# Nanobody variants against the RRM domain of yeast NAM8

The nanobody covered a patch on the RNA recognition motif (RRM) domain of Saccharomyces cerevisiae NAM8, made up of one face of a helix, a neighbouring strand and the adjoining loops. This surface mixed leucine, alanine and tryptophan side chains with polar serine, threonine and asparagine.

Target sequence: NQLYMGDLDPTWDKNTVRQIWASLGEANINVRMMWNNTLNNGSRSSMGPKNNQGYCFVDFPSSTHAANALLKNGMLIPNFPNKKLKLNWATS

Starting nanobody sequence: EVQLVESGGGLVQPGRSLTLSCAASGFISRFNLVGWYRQAPGKQRELVAAILGSDNIYADSVKGRFTISRDNAKNSIYLQMNSLRPEDTALYYCAAFSSREPRMYWGQGTQVTVSS

All structures and binding changes described here were predicted by a computational model, and none was measured. Residues are numbered sequentially along each chain, not by an antibody scheme.

The starting nanobody used both its framework and its complementarity-determining regions (CDRs). Framework residues Tyr37, Leu47 and Trp106 lay along the target helix, together with Ile57 of CDR2. Leu52 of CDR2 and Phe97, Ser99 and Pro102 of CDR3 met the strand at target Asn88 and Trp89. Each design was built on and compared with the current lead, the best variant up to that point, beginning with this sequence.

## 1. Ala59→Leu and Ser99→Tyr

Combining Ala59→Leu in CDR2 with Ser99→Tyr in CDR3 greatly reduced predicted binding. Ala59 had only grazed target Thr64, whereas Ser99 had formed backbone and side-chain hydrogen bonds with target Asn88. The mutant could not be placed reliably on the target, so its contacts were unknown. Either larger side chain may have crowded the interface. The starting sequence remained the current lead.

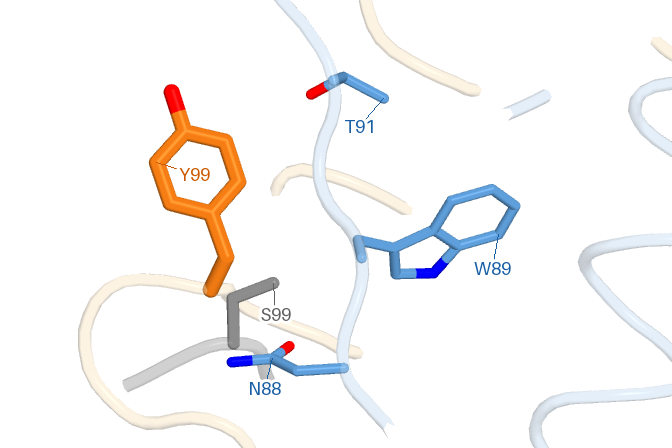
Binder Ser99→Tyr is shown beside target Asn88, Trp89 and Thr91, with the old side chain in gray, the new one in orange and target residues in blue. These views use one predicted model apiece and draw its polar contacts as dashes; the text counts only contacts that most of the models share.

## 2. Leu52→Trp and Phe97→Tyr

With Leu52→Trp in CDR2 and Phe97→Tyr in CDR3, predicted binding was reduced. Both original residues had rested against target Trp89, and Phe97 had also reached target Leu70 and Asn88. No dependable bound structure emerged. Enlarging two side chains around the same tryptophan may have overfilled the space, although this design could not separate their effects. Neither mutation was kept.

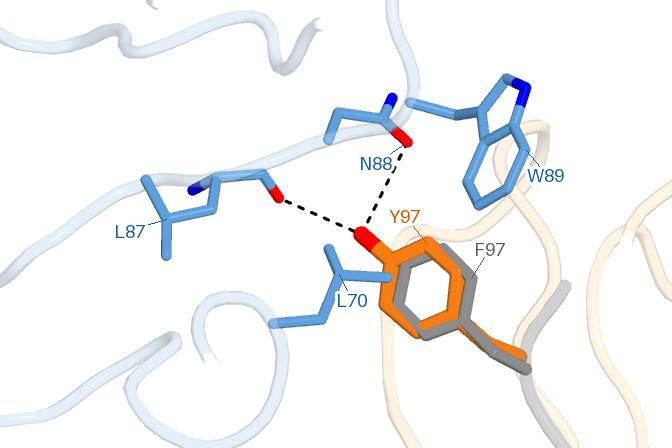
Binder Phe97→Tyr is shown with target Leu70, Leu87, Asn88 and Trp89.

## 3. Leu52→Val

The single CDR2 mutation Leu52→Val left predicted binding essentially unchanged. Valine contacted target Trp89 as leucine had, suggesting that a shorter aliphatic side chain was enough to meet the indole ring. The current lead retained Leu52.

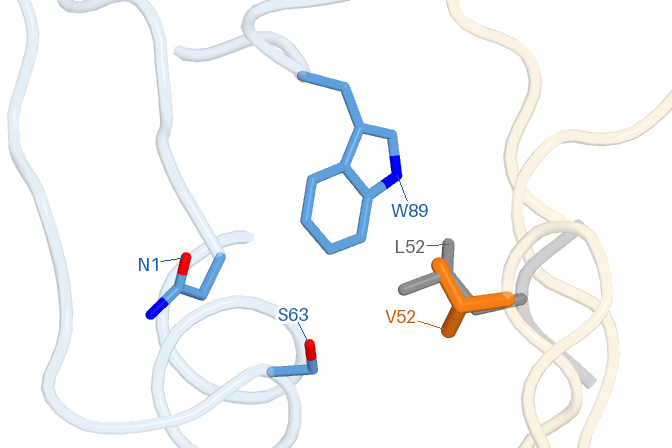
Binder Leu52→Val is shown with target Asn1, Ser63 and Trp89.

## 4. Leu33→Gly and Tyr58→Gln

Leu33→Gly in CDR1, paired with Tyr58→Gln in CDR2, sharply reduced predicted binding. The original contacts were slight: Leu33 with target Ala67 and Trp89, and Tyr58 with target Thr64. They did not explain so large a loss, and the mutant's position on the target was uncertain. Removing a side chain or an aromatic ring might have loosened the nanobody's own packing. The design was set aside.

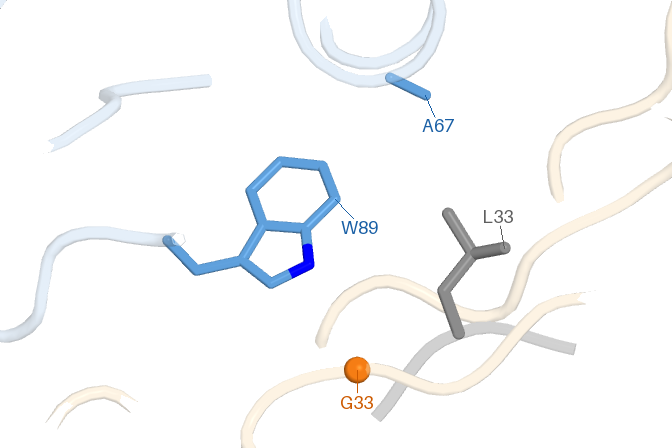
Binder Leu33→Gly is shown with target Ala67 and Trp89.

## 5. Tyr58→Phe and Pro102→Ala

Tyr58→Phe in CDR2 and Pro102→Ala in CDR3 together improved predicted binding. Where Tyr58 had only brushed target Thr64, Phe58 formed a backbone hydrogen bond to it. Ala102 kept the backbone hydrogen bond to target Asn73 but gave up proline's contact with target Asn88. Elsewhere, binder Tyr37 gained packing against target Ala67.

Because the new bond involved the backbone, a small shift of the nanobody against the helix was a plausible explanation. Neither mutation could be credited alone, and both were carried forward in the new current lead.

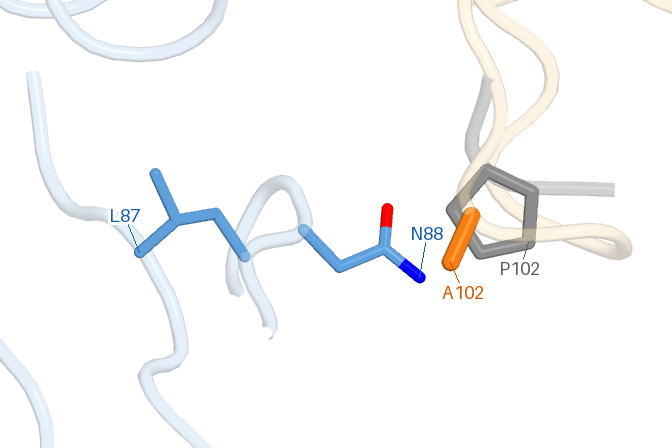
Binder Pro102→Ala is shown with target Leu87 and Asn88.

## 6. Asn32→Ser and Phe97→Tyr

The design carrying Asn32→Ser in CDR1 and Phe97→Tyr in CDR3 showed reduced predicted binding. Asn32 had lain against target Trp89, which the shorter serine scarcely reached. Tyr97 preserved the ring's contacts with target Leu70, Asn88 and Trp89 and added a hydrogen bond to Asn88. The contacts thus pointed to position 32 as the likelier cause, without isolating it. The current lead stayed as it was.

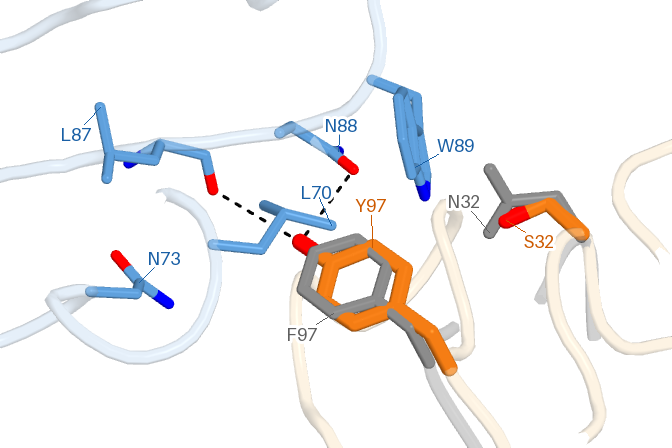
Binder Phe97→Tyr and Asn32→Ser are shown with target Leu70, Asn73, Leu87, Asn88 and Trp89.

## 7. Phe97→Tyr

When Phe97→Tyr was made alone, predicted binding was about the same. Tyrosine again kept the ring's contacts and hydrogen-bonded to target Asn88, while binder Tyr37 lost its packing against target Ala67. An added hydrogen bond need not bring a net gain, since a hydroxyl must give up water to form it. This result implicated Asn32→Ser in the loss seen in design 6. Phe97 was retained.

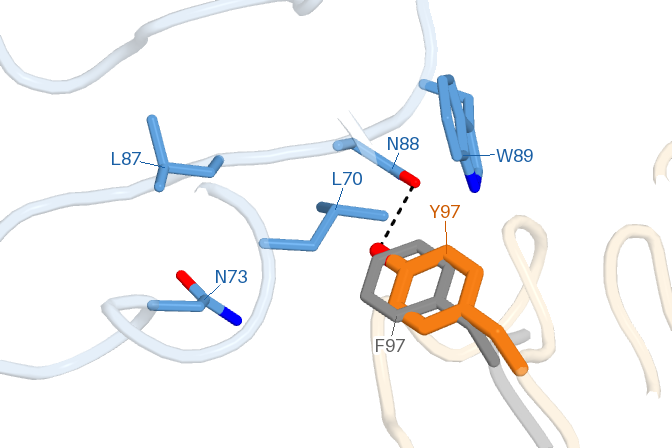
Binder Phe97→Tyr is shown with target Leu70, Asn73, Leu87, Asn88 and Trp89.

## 8. Leu33→Ile and Ser99→Gly

Introducing Leu33→Ile in CDR1 and Ser99→Gly in CDR3 reduced predicted binding by a large margin. In the current lead, Leu33 contacted target Trp89 and Ser99 made two hydrogen bonds to target Asn88. The mutant gave no trustworthy complex. Glycine lacks serine's hydroxyl and may have made CDR3 too flexible, while isoleucine branches closer to the backbone than leucine and may have fitted poorly. Both mutations were dropped.

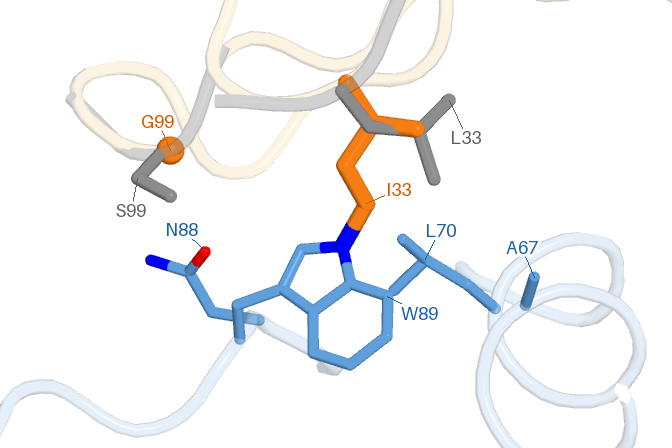
Binder Leu33→Ile and Ser99→Gly are shown with target Ala67, Leu70, Asn88 and Trp89.

## 9. Asn32→Arg

Asn32→Arg in CDR1 greatly improved predicted binding. Arginine, like asparagine, lay against target Trp89 and gained no new partner, so the contacts did not account for the size of the effect. Its long side chain and flat, charged guanidinium group can cover an indole ring and form a cation–π interaction, which offered one possible explanation. This design became the current lead.

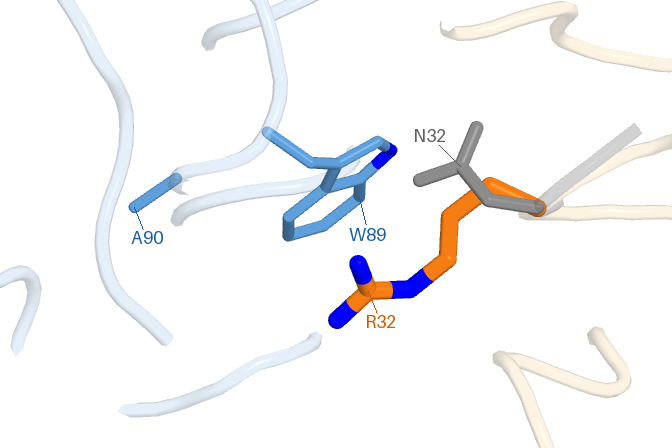
Binder Asn32→Arg is shown with target Trp89 and Ala90.

## 10. Ile57→Val and Phe58→Tyr

Two adjacent CDR2 mutations, Ile57→Val and the reversion Phe58→Tyr, reduced predicted binding. Val57 still touched target Ser63, and Tyr58 kept the backbone hydrogen bond to target Thr64, which therefore did not require phenylalanine. The contacts left the loss unexplained. The current lead kept Ile57 and Phe58.

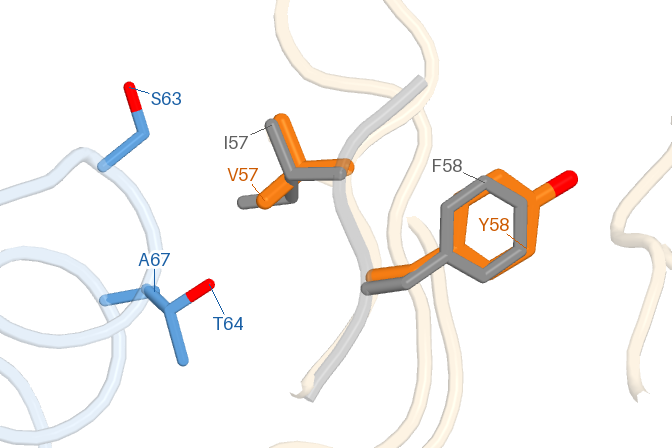
Binder Ile57→Val and Phe58→Tyr are shown with target Ser63, Thr64 and Ala67.

## 11. Leu33→Met and Met104→Phe

With Leu33→Met in CDR1 and Met104→Phe in CDR3, predicted binding was improved. Leu33 had made only glancing contact with target Ala67 and Trp89 in the current lead, whereas Met33 settled against Trp89. Similarly, Phe104 packed against target Leu70 and Leu71, which Met104 had hardly reached.

Flexible methionine can mould itself to an aromatic ring, and phenylalanine offers leucines a broad nonpolar face, so either mutation or both may have contributed. Both passed into the new current lead.

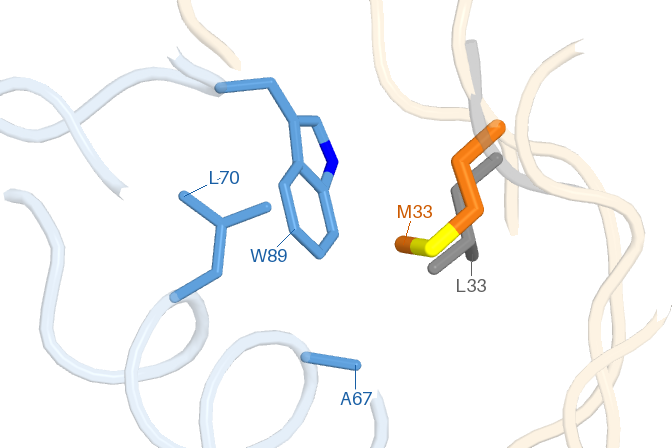
Binder Leu33→Met is shown with target Ala67, Leu70 and Trp89.

## 12. Met33→Leu and Phe97→Ile

The CDR1 reversion Met33→Leu, together with Phe97→Ile in CDR3, strongly reduced predicted binding. Leu33 again only skimmed target Ala67 and Trp89. Ile97 lost the ring's contacts with target Asn88 and Trp89 and kept only a marginal one with Leu70. Binder Ser99 also lost its side-chain hydrogen bond to Asn88, although binder Ala102 gained contact with that residue.

Isoleucine appeared unable to span the helix and strand as an aromatic ring did, but the reversion may have shared in the loss. Neither mutation was adopted.

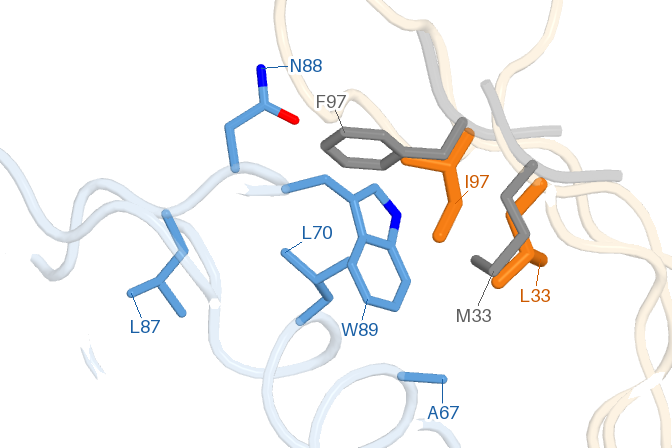
Binder Phe97→Ile and Met33→Leu are shown with target Ala67, Leu70, Leu87, Asn88 and Trp89.

## 13. Arg32→Ser and Phe104→Met

Pairing Arg32→Ser in CDR1 with the CDR3 reversion Phe104→Met reduced predicted binding. Serine kept little of arginine's contact with target Trp89, echoing design 6. Met104 contacted target Leu70 but, unlike phenylalanine, not Leu71. Thinner coverage at either site could have caused the loss, and the current lead retained Arg32 and Phe104.

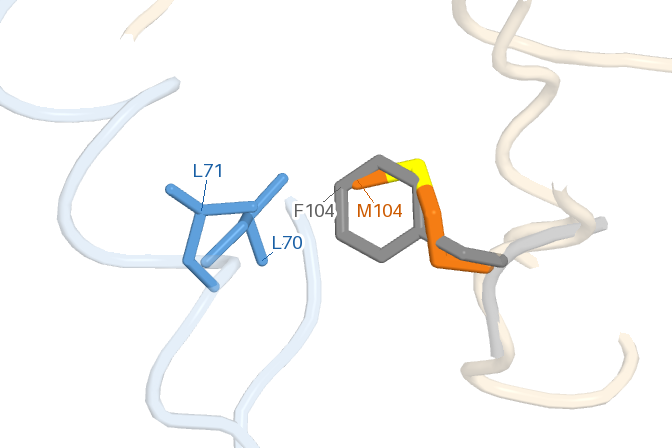
Binder Phe104→Met is shown with target Leu70 and Leu71.

## 14. Ser99→Gln

After Ser99→Gln in CDR3, predicted binding was effectively unchanged. The backbone hydrogen bond to target Asn88 persisted, while the longer side chain bonded to the backbone of target Trp89 in place of Asn88. Binder Ala102 also gained contact with Asn88. One polar interaction seemed to have compensated for another, and Ser99 stayed in the current lead.

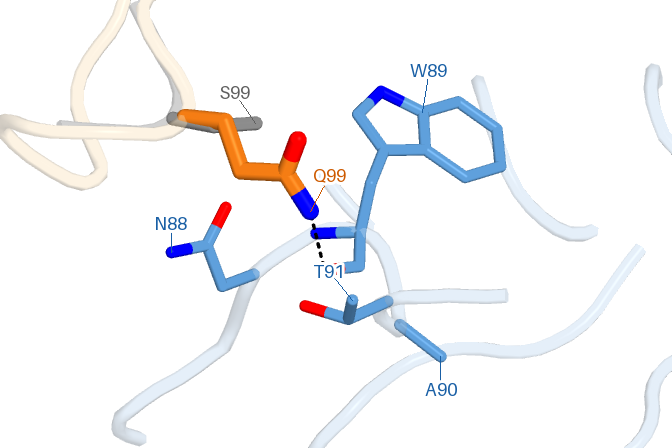
Binder Ser99→Gln is shown with target Asn88, Trp89, Ala90 and Thr91.

## 15. Leu52→Tyr

The CDR2 mutation Leu52→Tyr reduced predicted binding. Tyrosine met target Trp89 as leucine had, and binder Ile57 gained contact with target Thr64, so no lost contact explained the result. Taken with the tolerated valine of design 3 and, less directly, the tryptophan of design 2, it suggested that this position suited an aliphatic side chain better than a bulky aromatic one. Leu52 was kept.

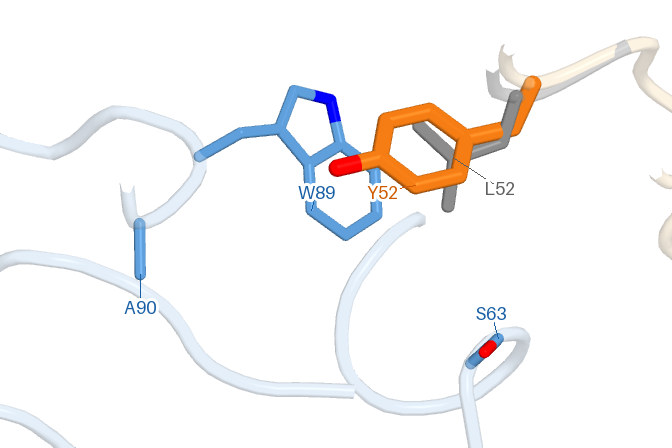
Binder Leu52→Tyr is shown with target Ser63, Trp89 and Ala90.

## 16. Ala59→Gly

Ala59→Gly in CDR2 made no appreciable difference to predicted binding. Both residues only grazed target Thr64, suggesting that the alanine methyl group contributed little. The mutation was not carried forward.

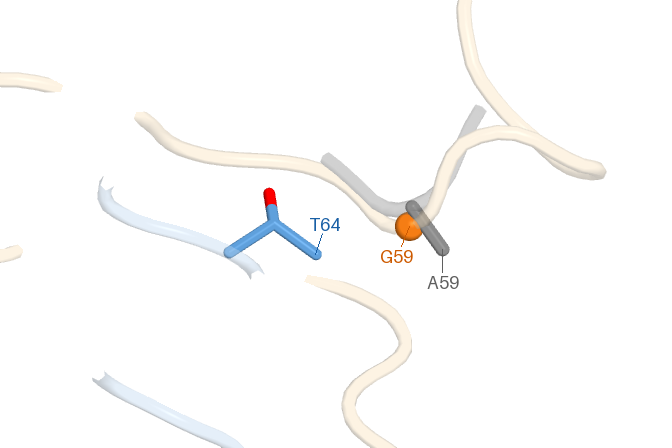
Binder Ala59→Gly is shown with target Thr64.

## The final design and the preferences of the target

Design 11 was the best overall. It differed from the start by Asn32→Arg, Leu33→Met, Tyr58→Phe, Pro102→Ala and Met104→Phe. Its predicted binding was greatly improved over the starting nanobody, and its interface was modelled with confidence.

Final nanobody sequence: EVQLVESGGGLVQPGRSLTLSCAASGFISRFRMVGWYRQAPGKQRELVAAILGSDNIFADSVKGRFTISRDNAKNSIYLQMNSLRPEDTALYYCAAFSSREARFYWGQGTQVTVSS

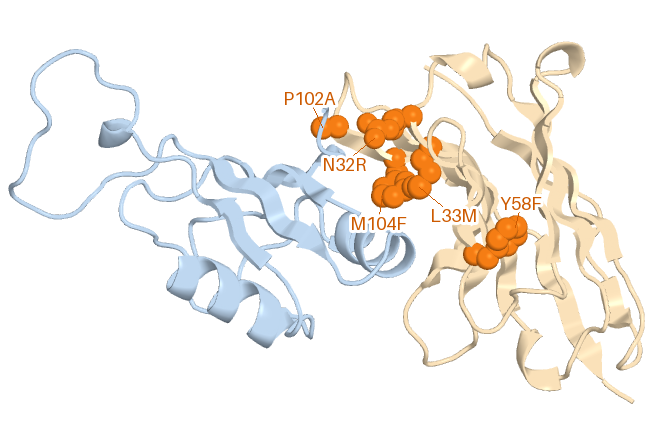
The whole final complex is shown with the target in pale blue, the binder in pale orange and the side chains that differ from the start as orange spheres.

Around target Trp89, the predictions favored a cluster of binder Arg32, Met33, a modest aliphatic residue at 52 and an aromatic ring at 97. Arginine at 32 was the only gain traced to a single mutation. At 97, either phenylalanine or tyrosine bridged the strand and target Leu70.

Along the helix, the predictions favored nonpolar cover, with binder Phe104 over target Leu70 and Leu71, and binder Ile57 and Phe58 near target Ser63 and Thr64. Framework Tyr37, Leu47 and Trp106 completed this face but were never varied. Binder positions 58, 99 and 102 supplied backbone hydrogen bonds to target Thr64, Asn88 and Asn73, respectively. A polar serine or glutamine suited 99, alanine served at 102, and alanine or glycine fitted 59.

The predictions disfavored tyrosine at binder position 52 and, on evidence from paired mutations, tryptophan at 52, serine at 32 and loss of the ring at 97. Glycine or isoleucine at 33, glutamine at 58, leucine at 59 and glycine or tyrosine at 99 each appeared only in a pair that greatly reduced predicted binding, which made them choices to avoid until examined singly.